The starting design is a 63-residue minibinder against a porin family protein from Undibacterium.

Target: MLKKVAVALTLVAAFASAQAQSNNAFYAGADIGNTKVDGLDSADKLSYGIFGGYKFNDNVAAELNVRHLAKWNSVNVSQTGLSVLGIVPVSKEFSVYGRLGYNNLSASASSGNTTVTASTSGALYGVGVNFQVNKEVGIRAEYQRPASDTKNFSVGVHYSF

Starting binder: DYHVKITFLNPNPNPGSIPIIEYYYQLLKDAENDPEKRKEILKEFREALEEKGYKVKFEVEDN

In silico complex, binder last:
């Protein structure tokens, strides 16, 4: 787990360093939220993650993310996703967007030398709003369906560079 | 180390699988020193998932 996080952070840092501040098309951010799974323990579960992406123009971005989606007893569920965002500016600061992507959901339980991992891949989508504090910093809120029975609501901050 | 990897061949996880994963994980952990019991547990694990309608591929690594 720690090595995978370190690799992800290193790749994000390398990508950011390679792109000088010419047009602020790249962005990186983090979010927190909650996950609810239909038919399972009804209590919402804490989620948190990081994301990075590239804004091709005012209306289209591509984004990668990794997220701790939920924990039930010994089982941790994580998400790795690749998405396209369709963005509709409503004002200079405010936009709405839709997400369509593909993600892997991995449920894992581990103790000592015994590990059970179960994974699946599938389509994901979401809808969200974004408020730009300035040219570099935005705050967003998103409602996402990583799977047909799974809902996530998150609030995140991101920085363009 | 003992790894059981399950790939769901149906596209999305069903919430019913998570309690099944937890239950059989505990059984496999408790049978650490009993390879024959682990084989029986894996058979029951697969059957439990298949009974719920999952199509699954099991891979076991014991190293």
């Amino acid at each position: 787990m720690l090595k995978k996080v370190a690799v992800a952070l290193t790749l994000v840092a390398a990508f950011a360093s390679a792109q000088a501040q010419s047009n602020n098309a790249f962005y990186a951010g983090a979010d927190i939220g909650n996950t609810k799974v239909d038919g399972l323990d009804s209590a919402d579960k804490l989620s948190y993650g990081i994301f990075g992406g590239y804004k091709f123009n005012d209306n289209v971005a591509a984004e990668l993310n990794v997220r701790h989606l939920a924990k039930w007893n010994s089982v941790n569920v994580s998400q790795t996703g690749l998405s396209v965002l369709g963005i509709v500016p409503v004002s200079k600061e405010f936009s709405v967007y839709g997400r369509l992507g593909y993600n892997n959901l991995s449920a894992s339980a581990s103790s000592g030398n015994t590990t059970v991992t179960a994974s699946t891949s599938g389509a994901l989508y979401g809808v969200g709003v974004n408020f730009q504090v300035n040219k570099e910093v935005g705050i967003r809120a998103e409602y996402q369906r990583p799977a047909s029975d799974t809902k996530n609501f998150s609030v995140g901050v991101h920085y363009s560079f | 180390d003992y790894h059981v990897k399950i790939t769901f061949l149906n596209p999305n996880p069903n919430p019913g699988s998570i309690p099944i994963i937890e239950y059989y994980y505990q059984l496999l952990k408790d049978a650490e020193n009993d390879p024959e019991k682990r084989k029986e547990i894996l058979k029951e694990f697969r059957e439990a998932l298949e009974e719920k309608g999952y199509k699954v591929k099991f891979e076991v690594e014991d190293n």

The binder's first strand pairs with target residues N113 to S119 through backbone hydrogen bonds from Y2, V4, I6 and F8. Its first helix lies across target strands and loops, from V37 and L40 to A109 and V116, while R38 and F45 of its second helix reach target T114 and V116. All structures and binding changes described here are computational predictions, and none has been checked by experiment. Each mutant is built on and compared with the incumbent, the best design so far.

## Mutant 1

The edits are P15R+P19Y+Y25A+F45V. Binder P15 contacts target V37, D38, L40 and D149, and P19 meets L40. Y25 spans target S74, A109, S110 and V116, and F45 touches V116.

The mutant is predicted to bind better and becomes the incumbent. R15 reaches target L105 and hydrogen-bonds to T120, while Y19 covers V37, L40, W72 and V77 and hydrogen-bonds to T150. Broader coverage may outweigh the contacts surrendered at binder positions 25 and 45, though no edit is isolated.

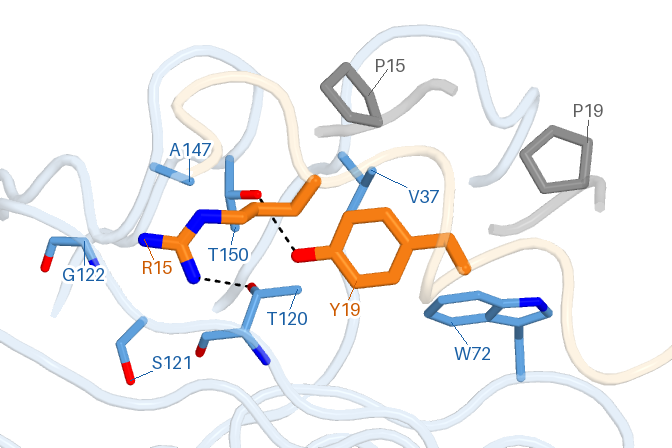
P15R+P19Y near target V37, W72, T120 and T150, with old side chains gray, new ones orange and target residues blue. Only one of the repeated predictions is pictured each time, with dashes for its possible hydrogen bonds; the discussion ignores those that don't recur across predictions.

## Mutant 2

In P13N+N14F, binder P13 starts out hydrogen-bonded to target S148, and N14 only grazes S148 and D149.

Predicted binding is far worse. F14 settles against target V77, L105 and T120, but the bonds to S148 disappear and binder R15 loses L105 and T120. The phenylalanine and arginine may compete for one surface.

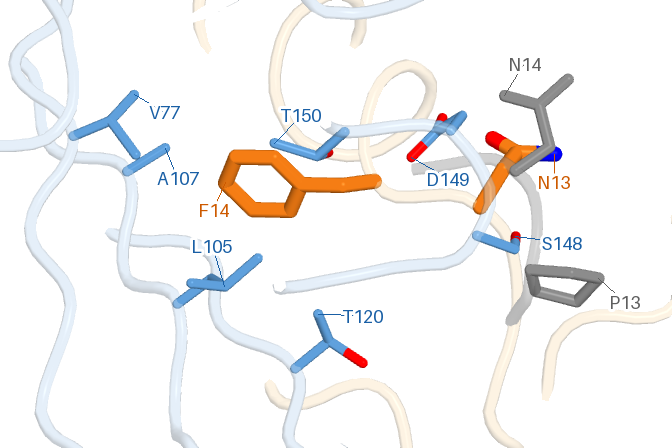
P13N+N14F near target V77, L105, T120 and S148.

## Mutant 3

E22A+A25V+K29R alters the first helix. Binder E22 hydrogen-bonds to target N73, A25 rests against A109, S110 and V116, and K29 meets S111.

This mutant is predicted to bind far worse. A22 cannot make the hydrogen bond, V25 exchanges target S110 for V75, and R29 retains S111. Losing the polar anchor or adding a branched side chain could each be costly.

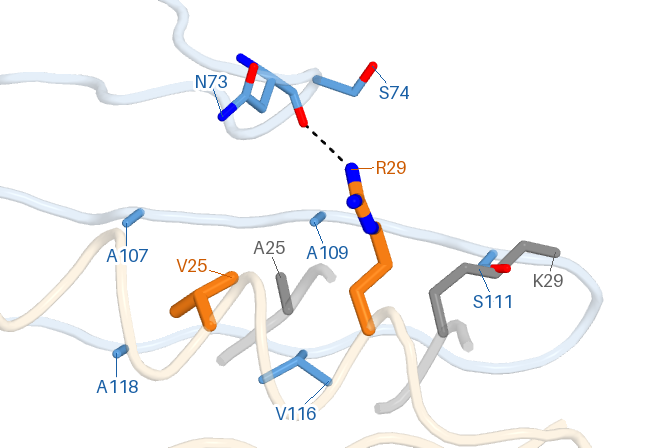
A25V+K29R near target A109, S111 and V116.

## Mutant 4

F8A+Y19Q replaces two aromatics. Binder F8 pairs with target S119 and touches T120, while Y19 covers the patch around V37 and W72.

The prediction is for far worse binding, with no reliable placement of the binder. New contacts cannot be assigned, but both edits remove nonpolar surface that probably supports the interface.

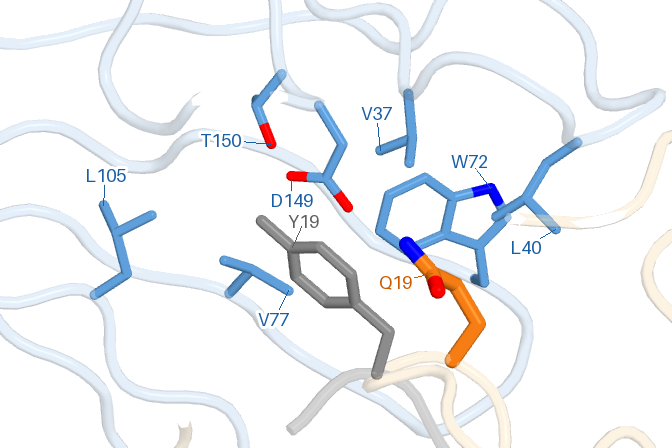
Y19Q near target V37, L40, W72 and V77.

## Mutant 5

In V4A+F8W+R15V+A25S, binder V4 and F8 belong to the paired strand, R15 contacts target L105 and T120, and A25 faces A109 and V116.

The combination is predicted to bind far worse, and its position on the target is uncertain. With strand and helix altered together, no single cause emerges.

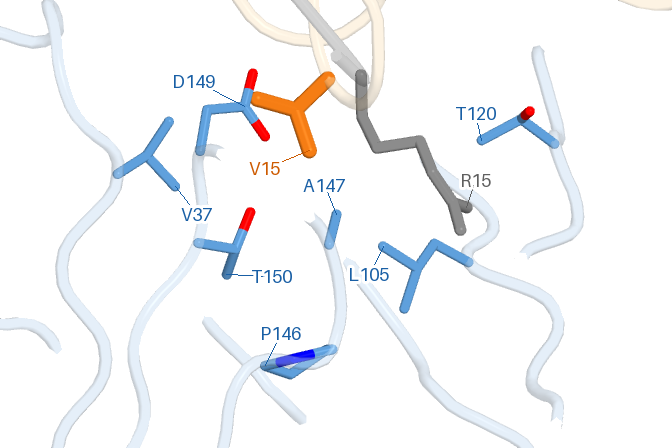
R15V near target L105, T120 and A147.

## Mutant 6

V4T+F8H+P13Q+E22K changes the binder's strand partners of target T115, T117 and S119, along with its links to S148 and N73.

Far worse binding is predicted, without a dependable model of the complex. More polar strand residues may weaken packing, and the charge reversal at binder position 22 may disturb the N73 contact.

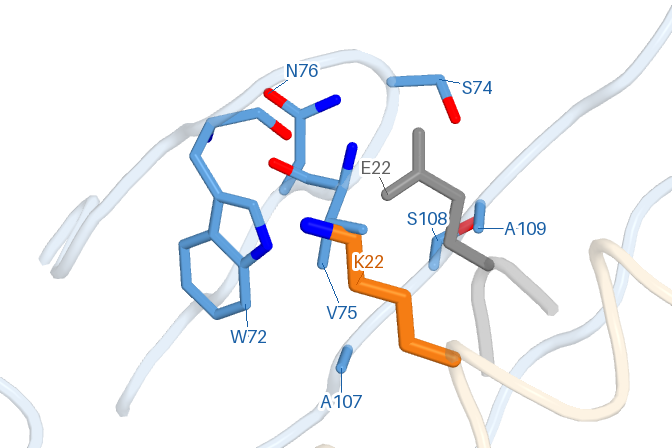
E22K near target W72, S74 and V75, overlaid on the incumbent's pose.

## Mutant 7

For K5T+I21M, binder K5 has only marginal contact with target T117, whereas I21 sits against A107, S108, A109 and V116.

The mutant is predicted to bind worse. T5 remains peripheral, M21 trades target S108 and A109 for A118, and binder R15 loses its hydrogen bond to T120. Compact isoleucine may suit these small target residues better than flexible methionine.

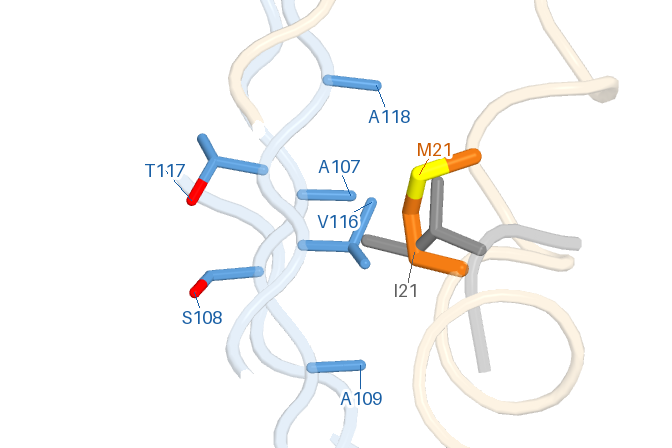
I21M near target A107, A109, V116 and A118.

## Mutant 8

V4Q+I6N+P13L+E22W edits binder V4 and I6, which pair with target T115, T117 and S119, as well as P13 at target S148 and E22 at N73.

Binding is predicted to be far worse, and no trustworthy pose emerges. Glutamine and asparagine favor strands less than valine and isoleucine do, which may undermine the pairing.

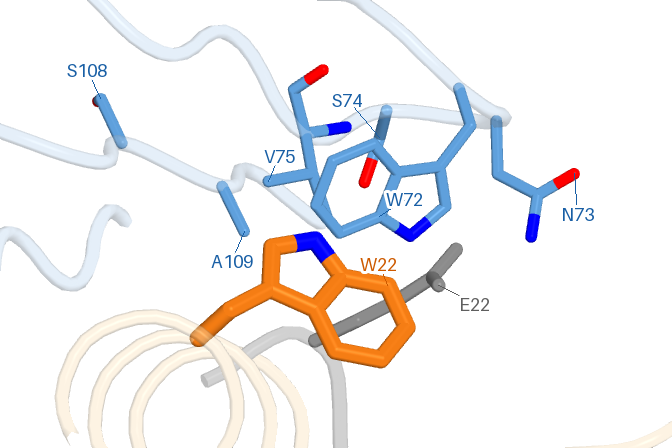
E22W near target N73, S74 and V75, overlaid on the incumbent's pose.

## Mutant 9

P13N+N14F+R15L adds one edit to those of mutant 2. In the incumbent, binder P13 bonds to target S148, N14 makes little contact, and R15 occupies target L105, T120, S121 and A147.

This mutant is predicted to bind better, and all three edits carry forward. N13 touches target D149, F14 covers L105, A118, S119 and T120, and L15 turns toward V37, V77 and T150. R15L alone separates this result from mutant 2, suggesting that leucine leaves room for the phenylalanine while finding a nonpolar patch of its own.

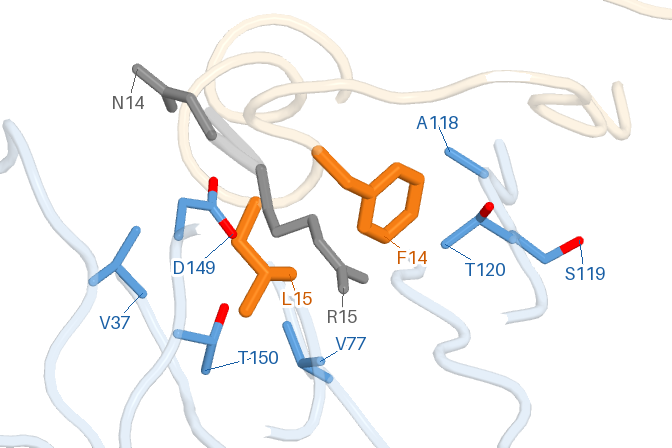
N14F+R15L near target V37, V77, A118 and T120.

## Mutant 10

In F8Y+I21Y+L28W, binder F8 contacts target A118, S119 and T120, I21 lies against V75, A107 to A109 and V116, and L28 skims T114 and V116.

The mutant is predicted to bind far worse. Y8 loses the backbone hydrogen bond to target T120, Y21 touches only A118, and W28 stays peripheral. Tyrosine may be too bulky for the space isoleucine fills.

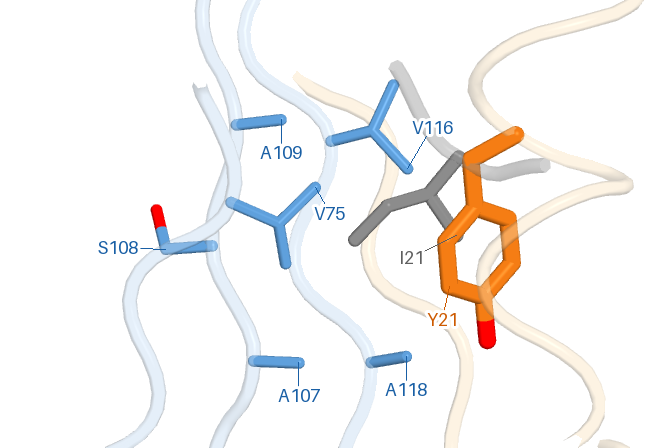
I21Y near target V75, A107, A109 and A118.

## Mutant 11

I6L+F8L+L28A+E32D changes binder I6 and F8, paired along target T117 to T120, and L28 and E32, which only brush the target near N113 and T114.

The binder cannot be placed with confidence and is predicted to bind far worse. Nonpolar character alone may not suffice on the strand, although effects on the binder's own fold are also possible.

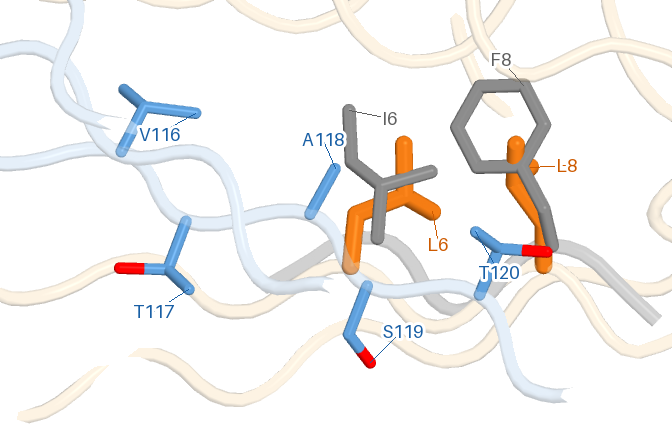
I6L+F8L beside target V116 to T120.

## Mutant 12

I18V+V45F shortens binder I18, which touches target A107, and restores phenylalanine at position 45, where valine makes no consistent contact.

Better binding is predicted, making this the incumbent. V18 meets target L40, W72 and V75, F45 regains V116, and binder V4 also reaches V116. Either edit could be responsible, since both bring nonpolar side chains against nonpolar target surface.

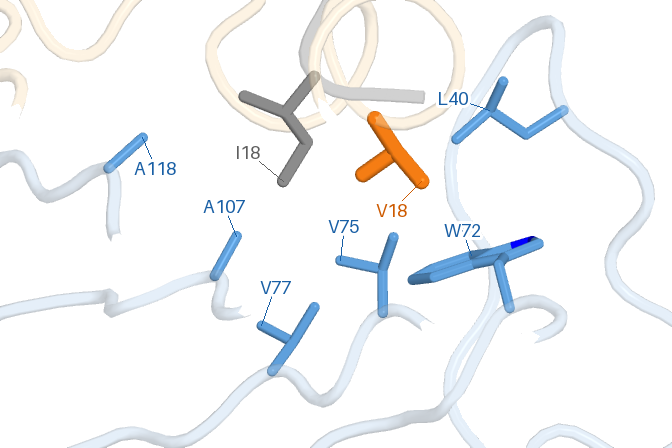
I18V near target L40, W72, V75 and A107.

## Mutant 13

In L15N+A25P, binder L15 initially contacts target V37 and V77, and A25 contacts V116.

The pair is predicted to bind far worse. N15 leaves the valines for target D149, P25 touches S111 and V116, and binder F14 loses A118 and S119. Asparagine probably suits the nonpolar patch poorly, and a mid-helix proline may distort the backbone.

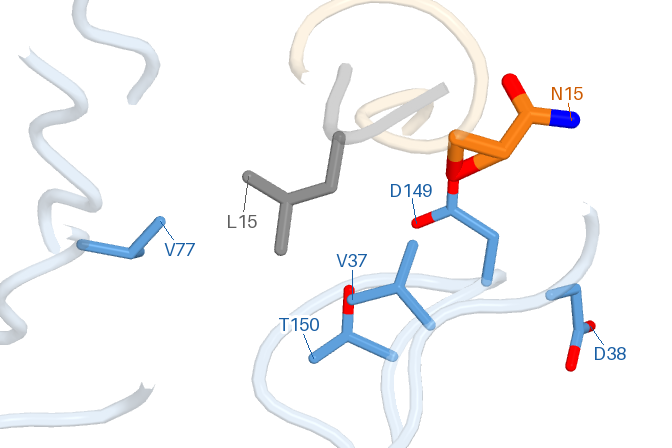
L15N near target V37, V77 and D149.

## Mutant 14

N13M+F14N+L15F+Y19P edits binder N13, loosely beside target D149; F14, spanning L105 to T120; L15, on V37 and V77; and Y19, on L40 and W72.

Predicted binding is far worse. M13 reaches target T120 and F15 spreads toward L69, W72 and L105, but N14 makes almost no contact and P19 retains only L40. A ring at binder position 15 apparently cannot compensate for removing those at 14 and 19.

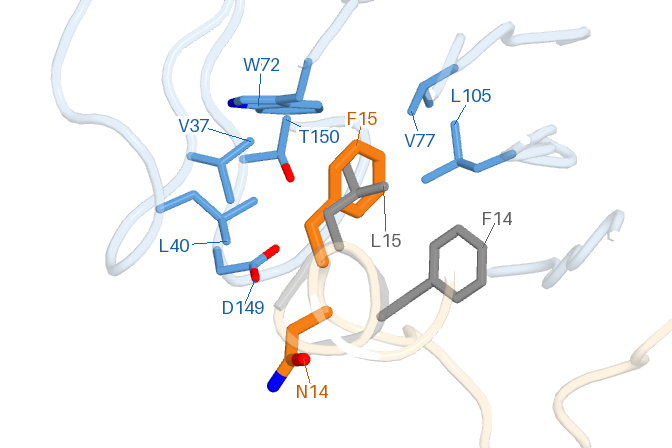
F14N+L15F near target V37, W72, V77 and L105.

## Mutant 15

L15M+K29V replaces binder L15, which contacts target V37 and V77, and K29, which contacts S111 and T114.

The mutant is predicted to bind about as well as the incumbent, which is retained. M15 keeps both valines and adds target W72, V29 preserves the lysine's contacts, and binder E22 loses a hydrogen bond to S74. Both sites appear to tolerate these nonpolar substitutes.

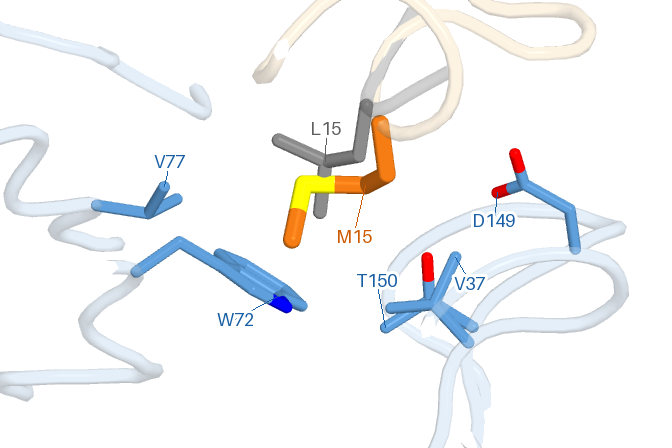
L15M near target V37, W72 and V77.

## Mutant 16

L15W+R38H enlarges binder L15, on target V37 and V77, and replaces binder R38, which hydrogen-bonds to target T114.

This mutant is predicted to bind far worse. W15 adds target L40 and T150, but H38 loses the hydrogen bond and the binder moves, with V4 now pairing with target N113 in place of Y2. Either tryptophan's bulk or the missing arginine could drive this rearrangement.

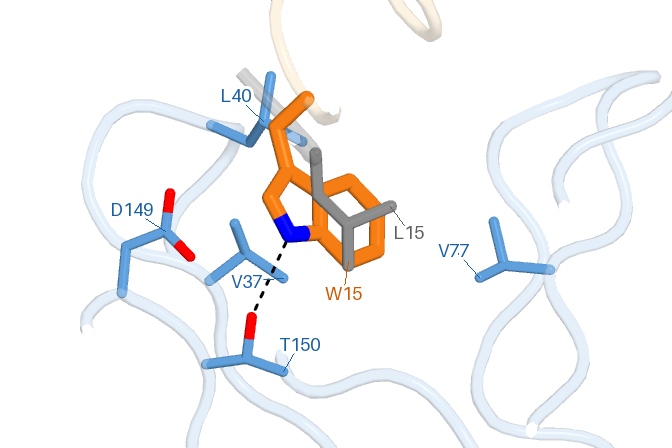
L15W near target V37, L40, V77 and T150.

## The resulting design

Mutant 12 is the best design overall. It carries P13N+N14F+P15L+I18V+P19Y+Y25A relative to the start and is predicted to bind far better, with a confidently modelled interface.

Final binder: DYHVKITFLNPNNFLGSVYIIEYYAQLLKDAENDPEKRKEILKEFREALEEKGYKVKFEVEDN

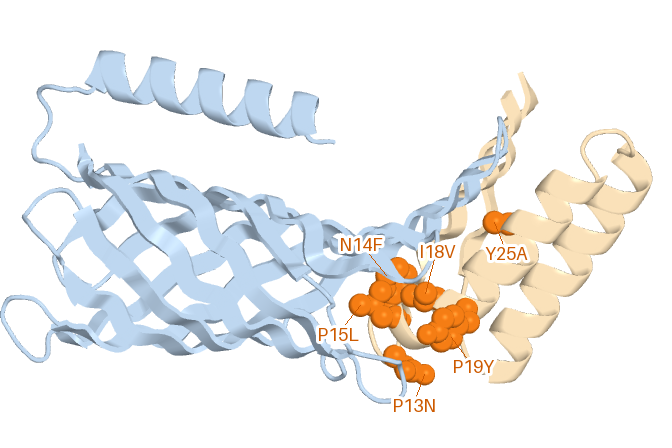
The final complex, with the target pale blue, the binder pale orange and side chains that differ from the start as orange spheres.

The predictions favor a binder strand paired along target N113 to T120, with Y2, branched V4 and I6, and F8. Every mutant that replaces F8 is predicted to bind far worse, though always alongside other edits.

On the first helix, they favor phenylalanine at position 14 over target L105 and A118, together with leucine or methionine at 15 against V37 and V77. Binder V18 and Y19 cover target L40 and W72, compact I21 faces A118, and small A25 faces V116. Binder F45 adds nonpolar contact at V116, while E22 and R38 supply hydrogen bonds to target N73 and S74, and to T114, respectively.

Combining F14 with R15 is disfavored. Less certainly, because the edits come in groups, the predictions argue against polar replacements at binder positions 4, 6 and 8, bulk at 21, proline within the first helix, and removal of E22 or R38.